The target is a bacterial GIY-YIG domain-containing protein.

Target sequence: MSGEEGYYIYILSCSDGTLYTGSTNNLLARLEKHNQGEGARYTRGRRPVTLVYSEFAASKSDALKRERQIKKMTRAAKLALIK

Starting nanobody, numbered sequentially like the target: QVQLQESGGGLVQAGGSLRLSCAVSGIIFSKAIMYWYRQAPGKQRELVAIIDRGGNTMYADSAKGRFTISRDNTKNTVYLQMDNLKPEDTAVYYCNAVYGLPQYWGQGTQVTVSS

Predicted structure:
Amino acid sequence: MSGEEGYYIYILSCSDGTLYTGSTNNLLARLEKHNQGEGARYTRGRRPVTLVYSEFAASKSDALKRERQIKKMTRAAKLALIK
Amino acid sequence: QVQLQESGGGLVQAGGSLRLSCAVSGIIFSKAIMYWYRQAPGKQRELVAIIDRGGNTMYADSAKGRFTISRDNTKNTVYLQMDNLKPEDTAVYYCNAVYGLPQYWGQGTQVTVSS
Repeated sequence: MSGEEGYYIYILSCSDGTLYTGSTNNLLARLEKHNQGEGARYTRGRRPVTLVYSEFAASKSDALKRERQIKKMTRAAKLALIK
Repeated sequence: QVQLQESGGGLVQAGGSLRLSCAVSGIIFSKAIMYWYRQAPGKQRELVAIIDRGGNTMYADSAKGRFTISRDNTKNTVYLQMDNLKPEDTAVYYCNAVYGLPQYWGQGTQVTVSS
């Protein structure tokens, strides 16, 4: 299936060891944009990035709410989610 | 230790099909995100398909409609079914596992599509 039928919340591991959280309706295309330097200011200087977590949401509203929840987590909590 | 072993590559005529397999040991396979990449001679390695822990699949534009990634968590194996193959699909195909933060790579399997 393509990623166009819903939303993904995702976590990237950056080249400096930090974690980046986002959401998108097309995860593979978004990952490629991050690695091309066109994804976000934060990841541009921290390439390459690797997808380490993804989670499906049926609506944009649910995805945005979940993205905010994950962004508020400590690094330890995000690592527990990834594991 | 973690091992990824690809198989199923070979020579096939254009329009044909191949099924690649990647058997994984040394990790809890059901917790891994699995990837297929490919690399043609003289080109950069490119992402072909992803299947996440929940079985959600994602494809590069070049693969959509022709390739299907799947996983069997009881066999610790990820698959790439490749249909309607074209000469431009000729490449070494690599499986890749992301398990926690580290990633692990297979040695690759050659796919050659003749016209």

All structures and binding outcomes here come from computation, and none has been measured.

The first step is G100Y in the binder's CDR3, where the glycine only grazes target V52 and I82. The variant is predicted to bind more tightly than the starting design. Y100 lies against target L79, I82 and K83, and covering this largely nonpolar patch probably helps in this setting. The mutation is carried forward.

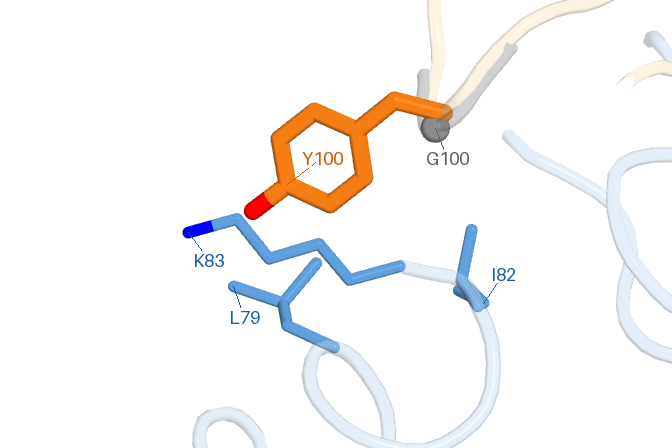
G100Y near target L79, I82 and K83, with the old residue gray, the new one orange and the target blue. Each close-up shows one of several predicted models, with close polar atoms joined by dashes; a bond that most other predictions lack is treated as absent in the text.

Next comes Q103W, at a CDR3 glutamine in light contact with target T50. The predicted binding outlook is strongly negative, and Q103 stays. The tryptophan does rest on T50, so the contacts do not explain the loss, though a bulky ring may suit this spot less than a flexible polar group.

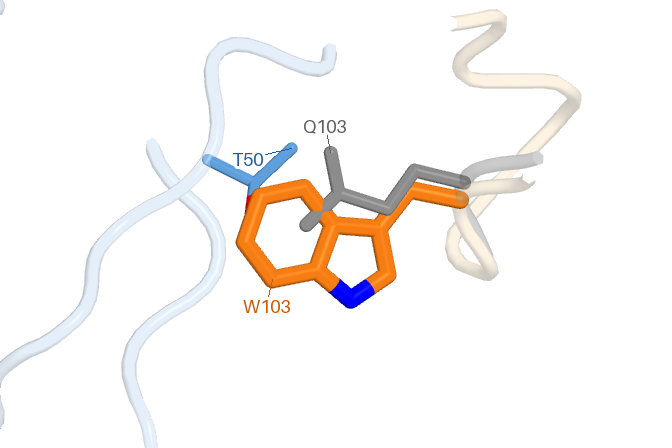
Q103W beside target T50.

The third step combines I50L, R53L, N56Y and L101Y. In the binder's CDR2, I50 touches target L28, R53 hydrogen-bonds to the backbone of target L81, I82 and K83, and N56 meets target Y8. In CDR3, L101 sits against target V52, L79 and I82. Computationally, this variant binds far worse than the best design so far, and it is dropped. No reliable complex emerges. Leucine cannot make the arginine's side-chain hydrogen bonds, but no one mutation can be blamed.

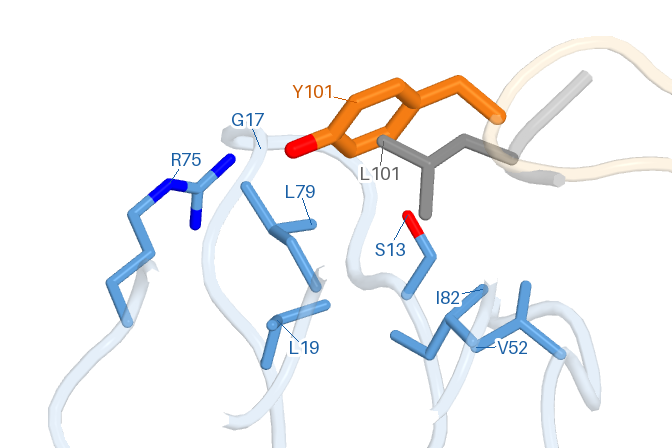
L101Y, overlaid on the earlier pose, near target V52, L79 and I82.

I50A shortens the binder's isoleucine against target L28. The mutation is expected to leave the binder much less able to bind, so I50 remains. Alanine still reaches L28, but its methyl group probably fills too little of the space beside that leucine.

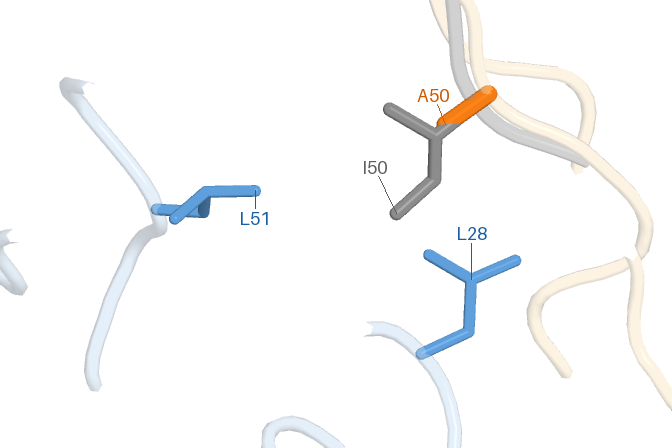
I50A with target L28 and L51.

The fifth step makes I50W, D52N, V98M and Y100V. Binder I50 contacts target L28, D52 hydrogen-bonds to target S54, V98 rests on target T50 and V52, and Y100 covers target L79, I82 and K83. After these mutations, predicted affinity is far lower, and none is kept. The binder cannot be placed with confidence. Crowding at positions 50 and 98 or the lost charge at 52 could each contribute.

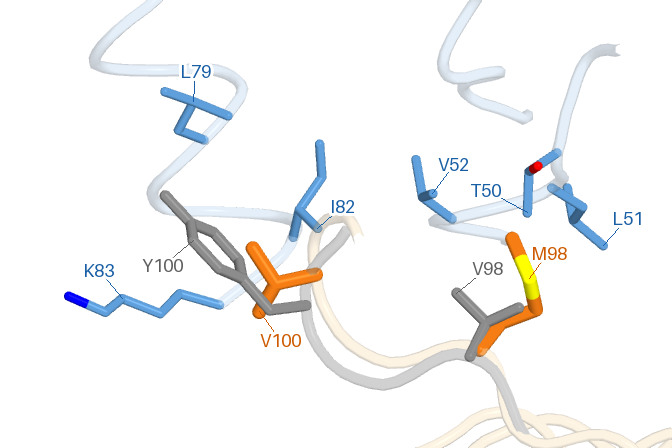
V98M and Y100V, overlaid on the earlier pose, near target T50, V52, L79, I82 and K83.

Y59H and Y100I replace a CDR2 tyrosine that brushes target L28 and the CDR3 tyrosine on target L79, I82 and K83. The pair is a predicted loss for binding and is set aside. H59 gains a hydrogen bond to target E4, but I100 misses target L79, and binder R53 loses its bond to the target L81 backbone. These losses may outweigh the gain, although the two mutations cannot be judged separately.

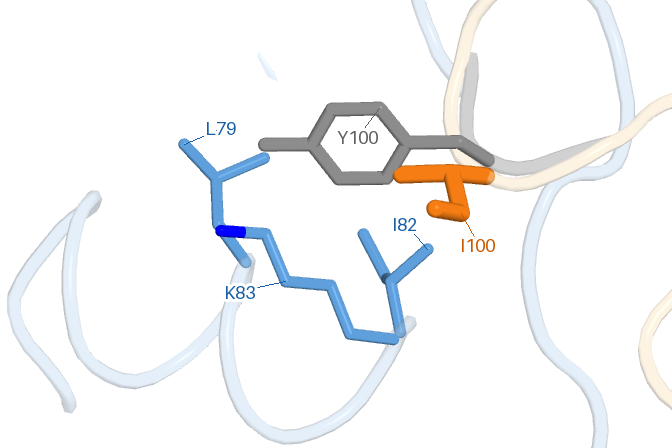
Y100I with target L79, I82 and K83.

V98D puts an acid in place of the binder's valine against target T50 and V52. The modelled binding is far looser than that of the best design so far, and V98 is retained. No dependable pose is found. Burying a carboxylate against these uncharged side chains would probably strip it of water with little in return.

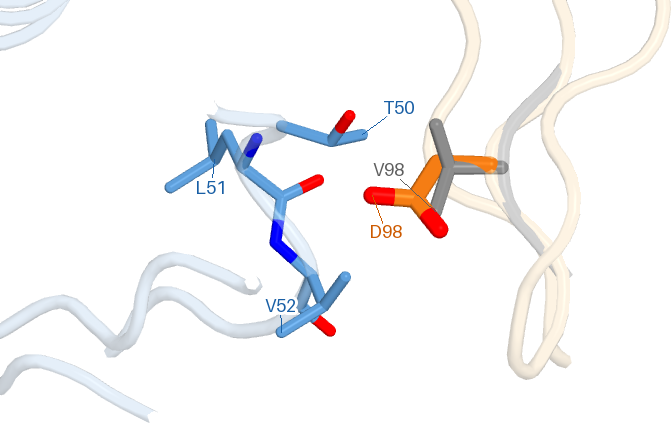
V98D, overlaid on the earlier pose, with target T50, L51 and V52.

The eighth step joins I50W, R53D, Y59L and L101T. Binder I50 contacts target L28 and Y59 skims it, R53 bonds to the target backbone from L81 to K83, and L101 touches target V52, L79 and I82. The computed outlook is very poor, and the set is discarded. The binding mode is uncertain, and the causes cannot be separated. One candidate is that aspartate, unlike arginine, cannot donate hydrogen bonds to backbone carbonyls.

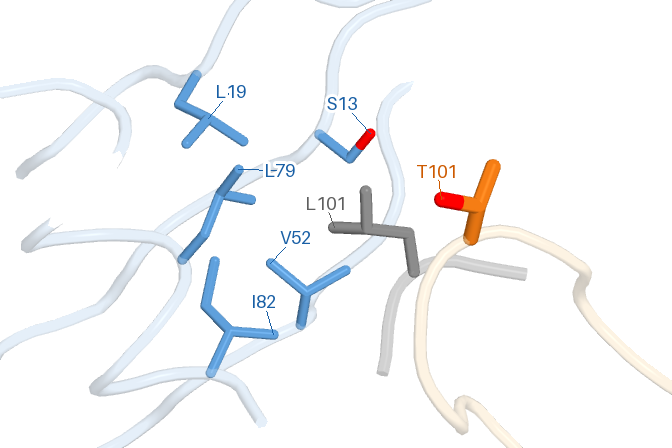
L101T, overlaid on the earlier pose, near target V52, L79 and I82.

D52G removes the binder side chain that hydrogen-bonds to target S54. In the calculation, this variant compares very unfavorably with the best design so far, so D52 stays. Glycine makes no lasting contact with the target, which suggests that the aspartate's bond helps anchor CDR2.

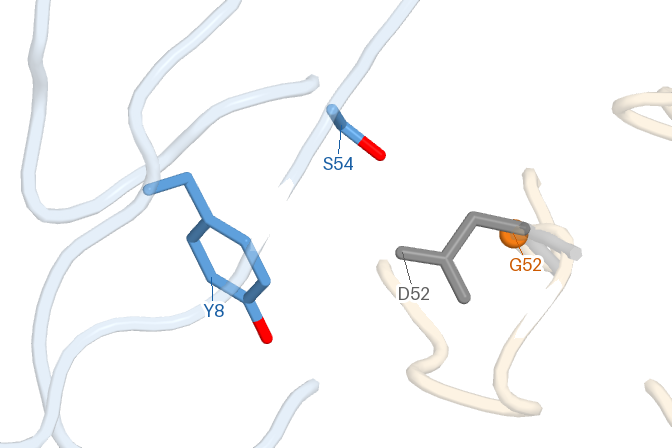
D52G with target Y8 and S54.

L101G takes away the binder's leucine against target V52, L79 and I82. The variant is predicted to be much less able to bind and is not adopted. It yields no trustworthy pose. Glycine probably leaves this hydrophobic cluster uncovered and may also loosen CDR3.

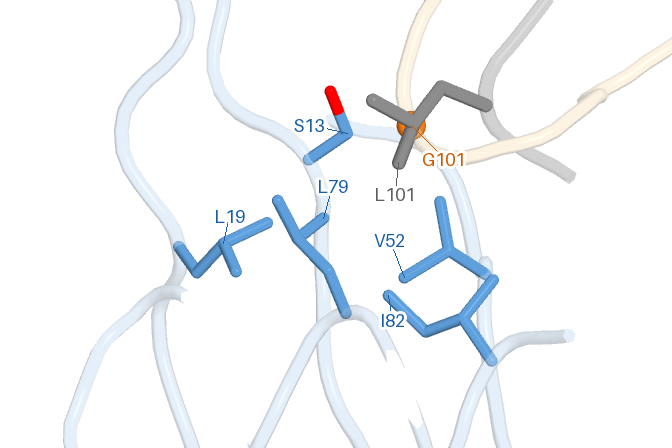
L101G, overlaid on the earlier pose, near target V52, L79 and I82.

T57E and Y59M alter two CDR2 residues that only graze the target, at its Y8 and L28 respectively. After these mutations, predicted affinity is higher, and both join the best design so far. The new side chains remain just as peripheral, but binder I50 regains a contact with target L51, and binder R53 now leans on target Y53. The benefit may come indirectly, from how the loop settles.

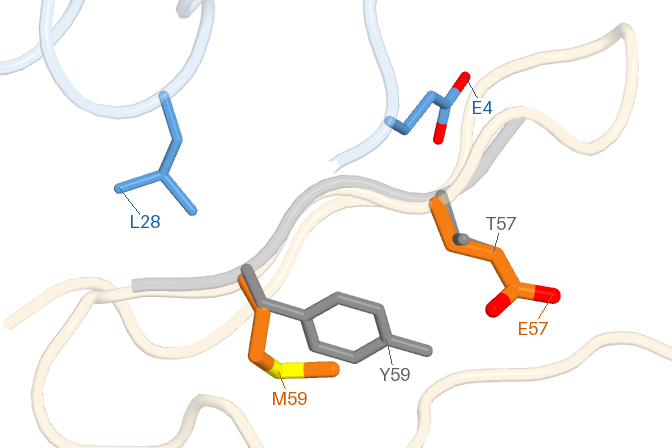
T57E and Y59M with target E4 and L28.

The twelfth step brings K31R, G55D, M58H and P102N. Binder K31 lightly touches target K83, G55 and P102 have no steady partner, and M58 lies against target Y8, L27 and L28. The set is a predicted gain for binding and is carried forward whole. H58 keeps the methionine's partners and adds contact and a hydrogen bond with target E4. Binder R31, D55 and N102 make no persistent target contact, and R53 leaves target Y53. A histidine bridging a nonpolar patch and a nearby acid is a plausible explanation, but it is not tested alone.

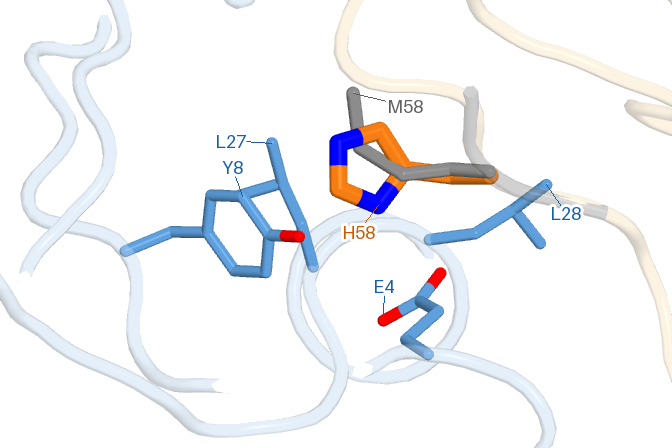
M58H with target E4, Y8, L27 and L28.

I33V, D52N, N56K and L101F follow. Binder I33, in CDR1, lies along target L51, V52 and Y53. Binder D52 bonds to target S54, N56 touches target Y8, and L101 meets target V52, L79 and I82. The variant is predicted to bind far more loosely than the best design so far and is rejected. With no convincing pose, the cause is unclear, though even conservative changes could add up across several contact sites.

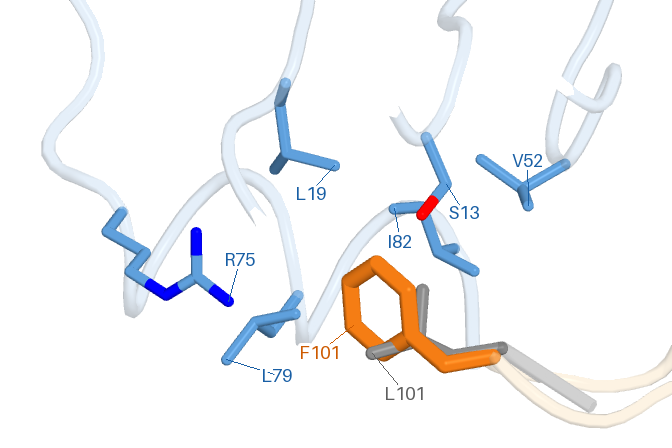
L101F, overlaid on the earlier pose, near target V52, L79 and I82.

Y35W and Y100V replace the CDR1 tyrosine that touches target L51 and hydrogen-bonds to its backbone, and the CDR3 tyrosine over target L79, I82 and K83. The predicted outlook is negative, and both tyrosines stay. W35 contacts target L31 and L51 but lacks the hydrogen bond. V100 reaches only target K83, while binder R53 returns to target Y53. The missing bond may matter, though either mutation could be responsible.

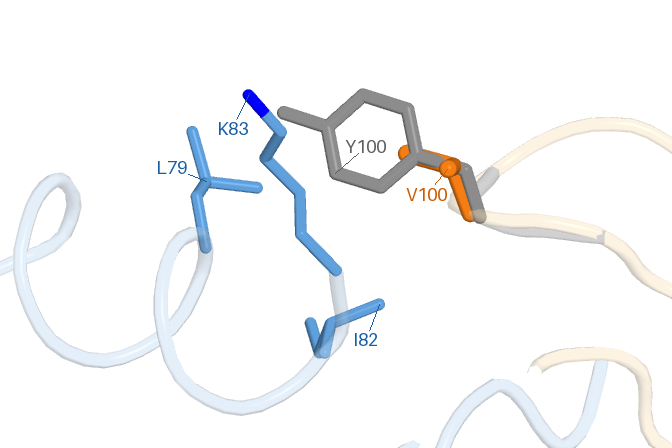
Y100V with target L79, I82 and K83.

E57A and Y100G trim a binder glutamate that skirts target E4 and the tyrosine on target L79, I82 and K83. Computationally, the variant binds comparably to the best design so far, which remains unchanged. A57 is still marginal, and G100 only brushes target V52 and I82. The tyrosine may be dispensable by now, or removing an acid near target E4 may offset its loss.

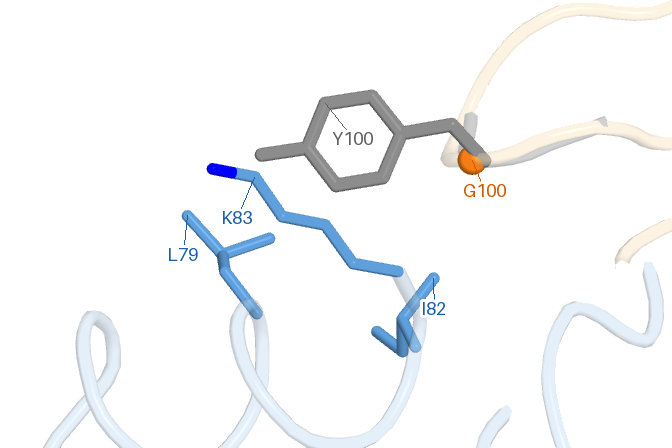
Y100G with target L79, I82 and K83.

D52F puts an aromatic ring in place of the binder's aspartate bonded to target S54. The mutation is expected to leave the binder far less able to bind, and it is not kept. F52 touches target L27, L51, Y53 and S54, and binder K64 forms a salt bridge with target E4. However, the S54 hydrogen bond is gone, binder I33 loses target L51 and Y53, and binder Y35 no longer nestles against L51. The ring probably displaces CDR1 as well as removing a polar anchor.

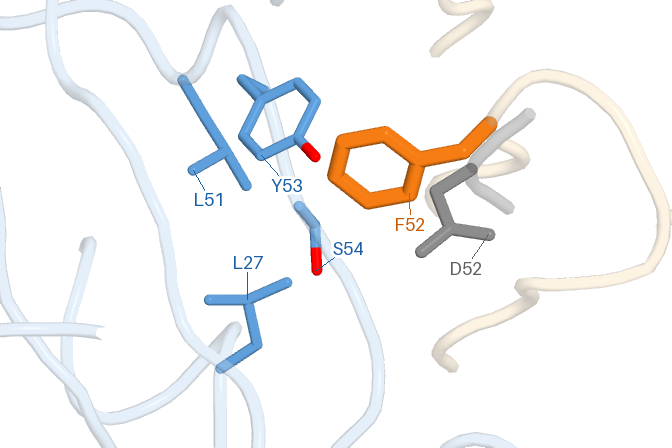
D52F with target L27, L51, Y53 and S54.

The best design overall comes from the twelfth step and carries K31R, G55D, T57E, M58H, Y59M, G100Y and P102N. It is predicted to bind far better than the starting nanobody, with a confidently modelled interface.

Final sequence: QVQLQESGGGLVQAGGSLRLSCAVSGIIFSRAIMYWYRQAPGKQRELVAIIDRGDNEHMADSAKGRFTISRDNTKNTVYLQMDNLKPEDTAVYYCNAVYYLNQYWGQGTQVTVSS

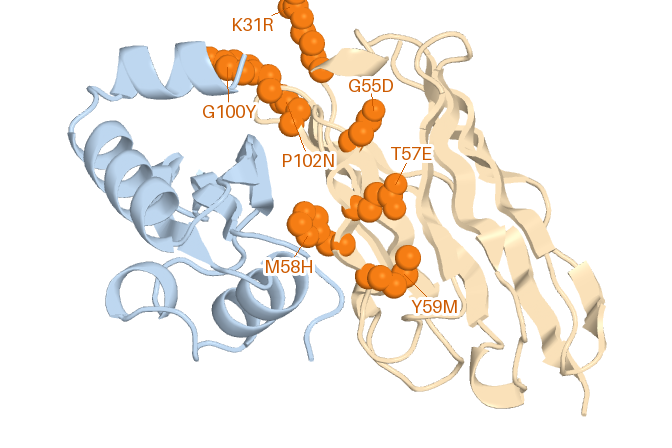
The final complex, with the target pale blue, the binder pale orange and the side chains that differ from the start as orange spheres.

The predictions favor a binder with well-fitted aliphatic side chains: I50 against target L28 and L51, V98 against target T50 and V52, and L101 against target V52, L79 and I82. Polar contacts accompany them, with binder D52 bonding to target S54 and Q103 to target T50. Single mutations support each of these five choices. The favored design also keeps I33 along target L51 to Y53, and Y35 and R53 as hydrogen-bond partners for the target backbone, although these are changed only in combinations.

At the edges, the predictions favor a design with H58 reaching target E4 and Y100 covering target L79, I82 and K83, though the tyrosine's value appears to depend on context. They disfavor shrinking positions 50 or 101, placing an acid at 98, stripping the side chain from 52, and adding aromatic bulk at 52 or 103, even when that bulk makes new contacts.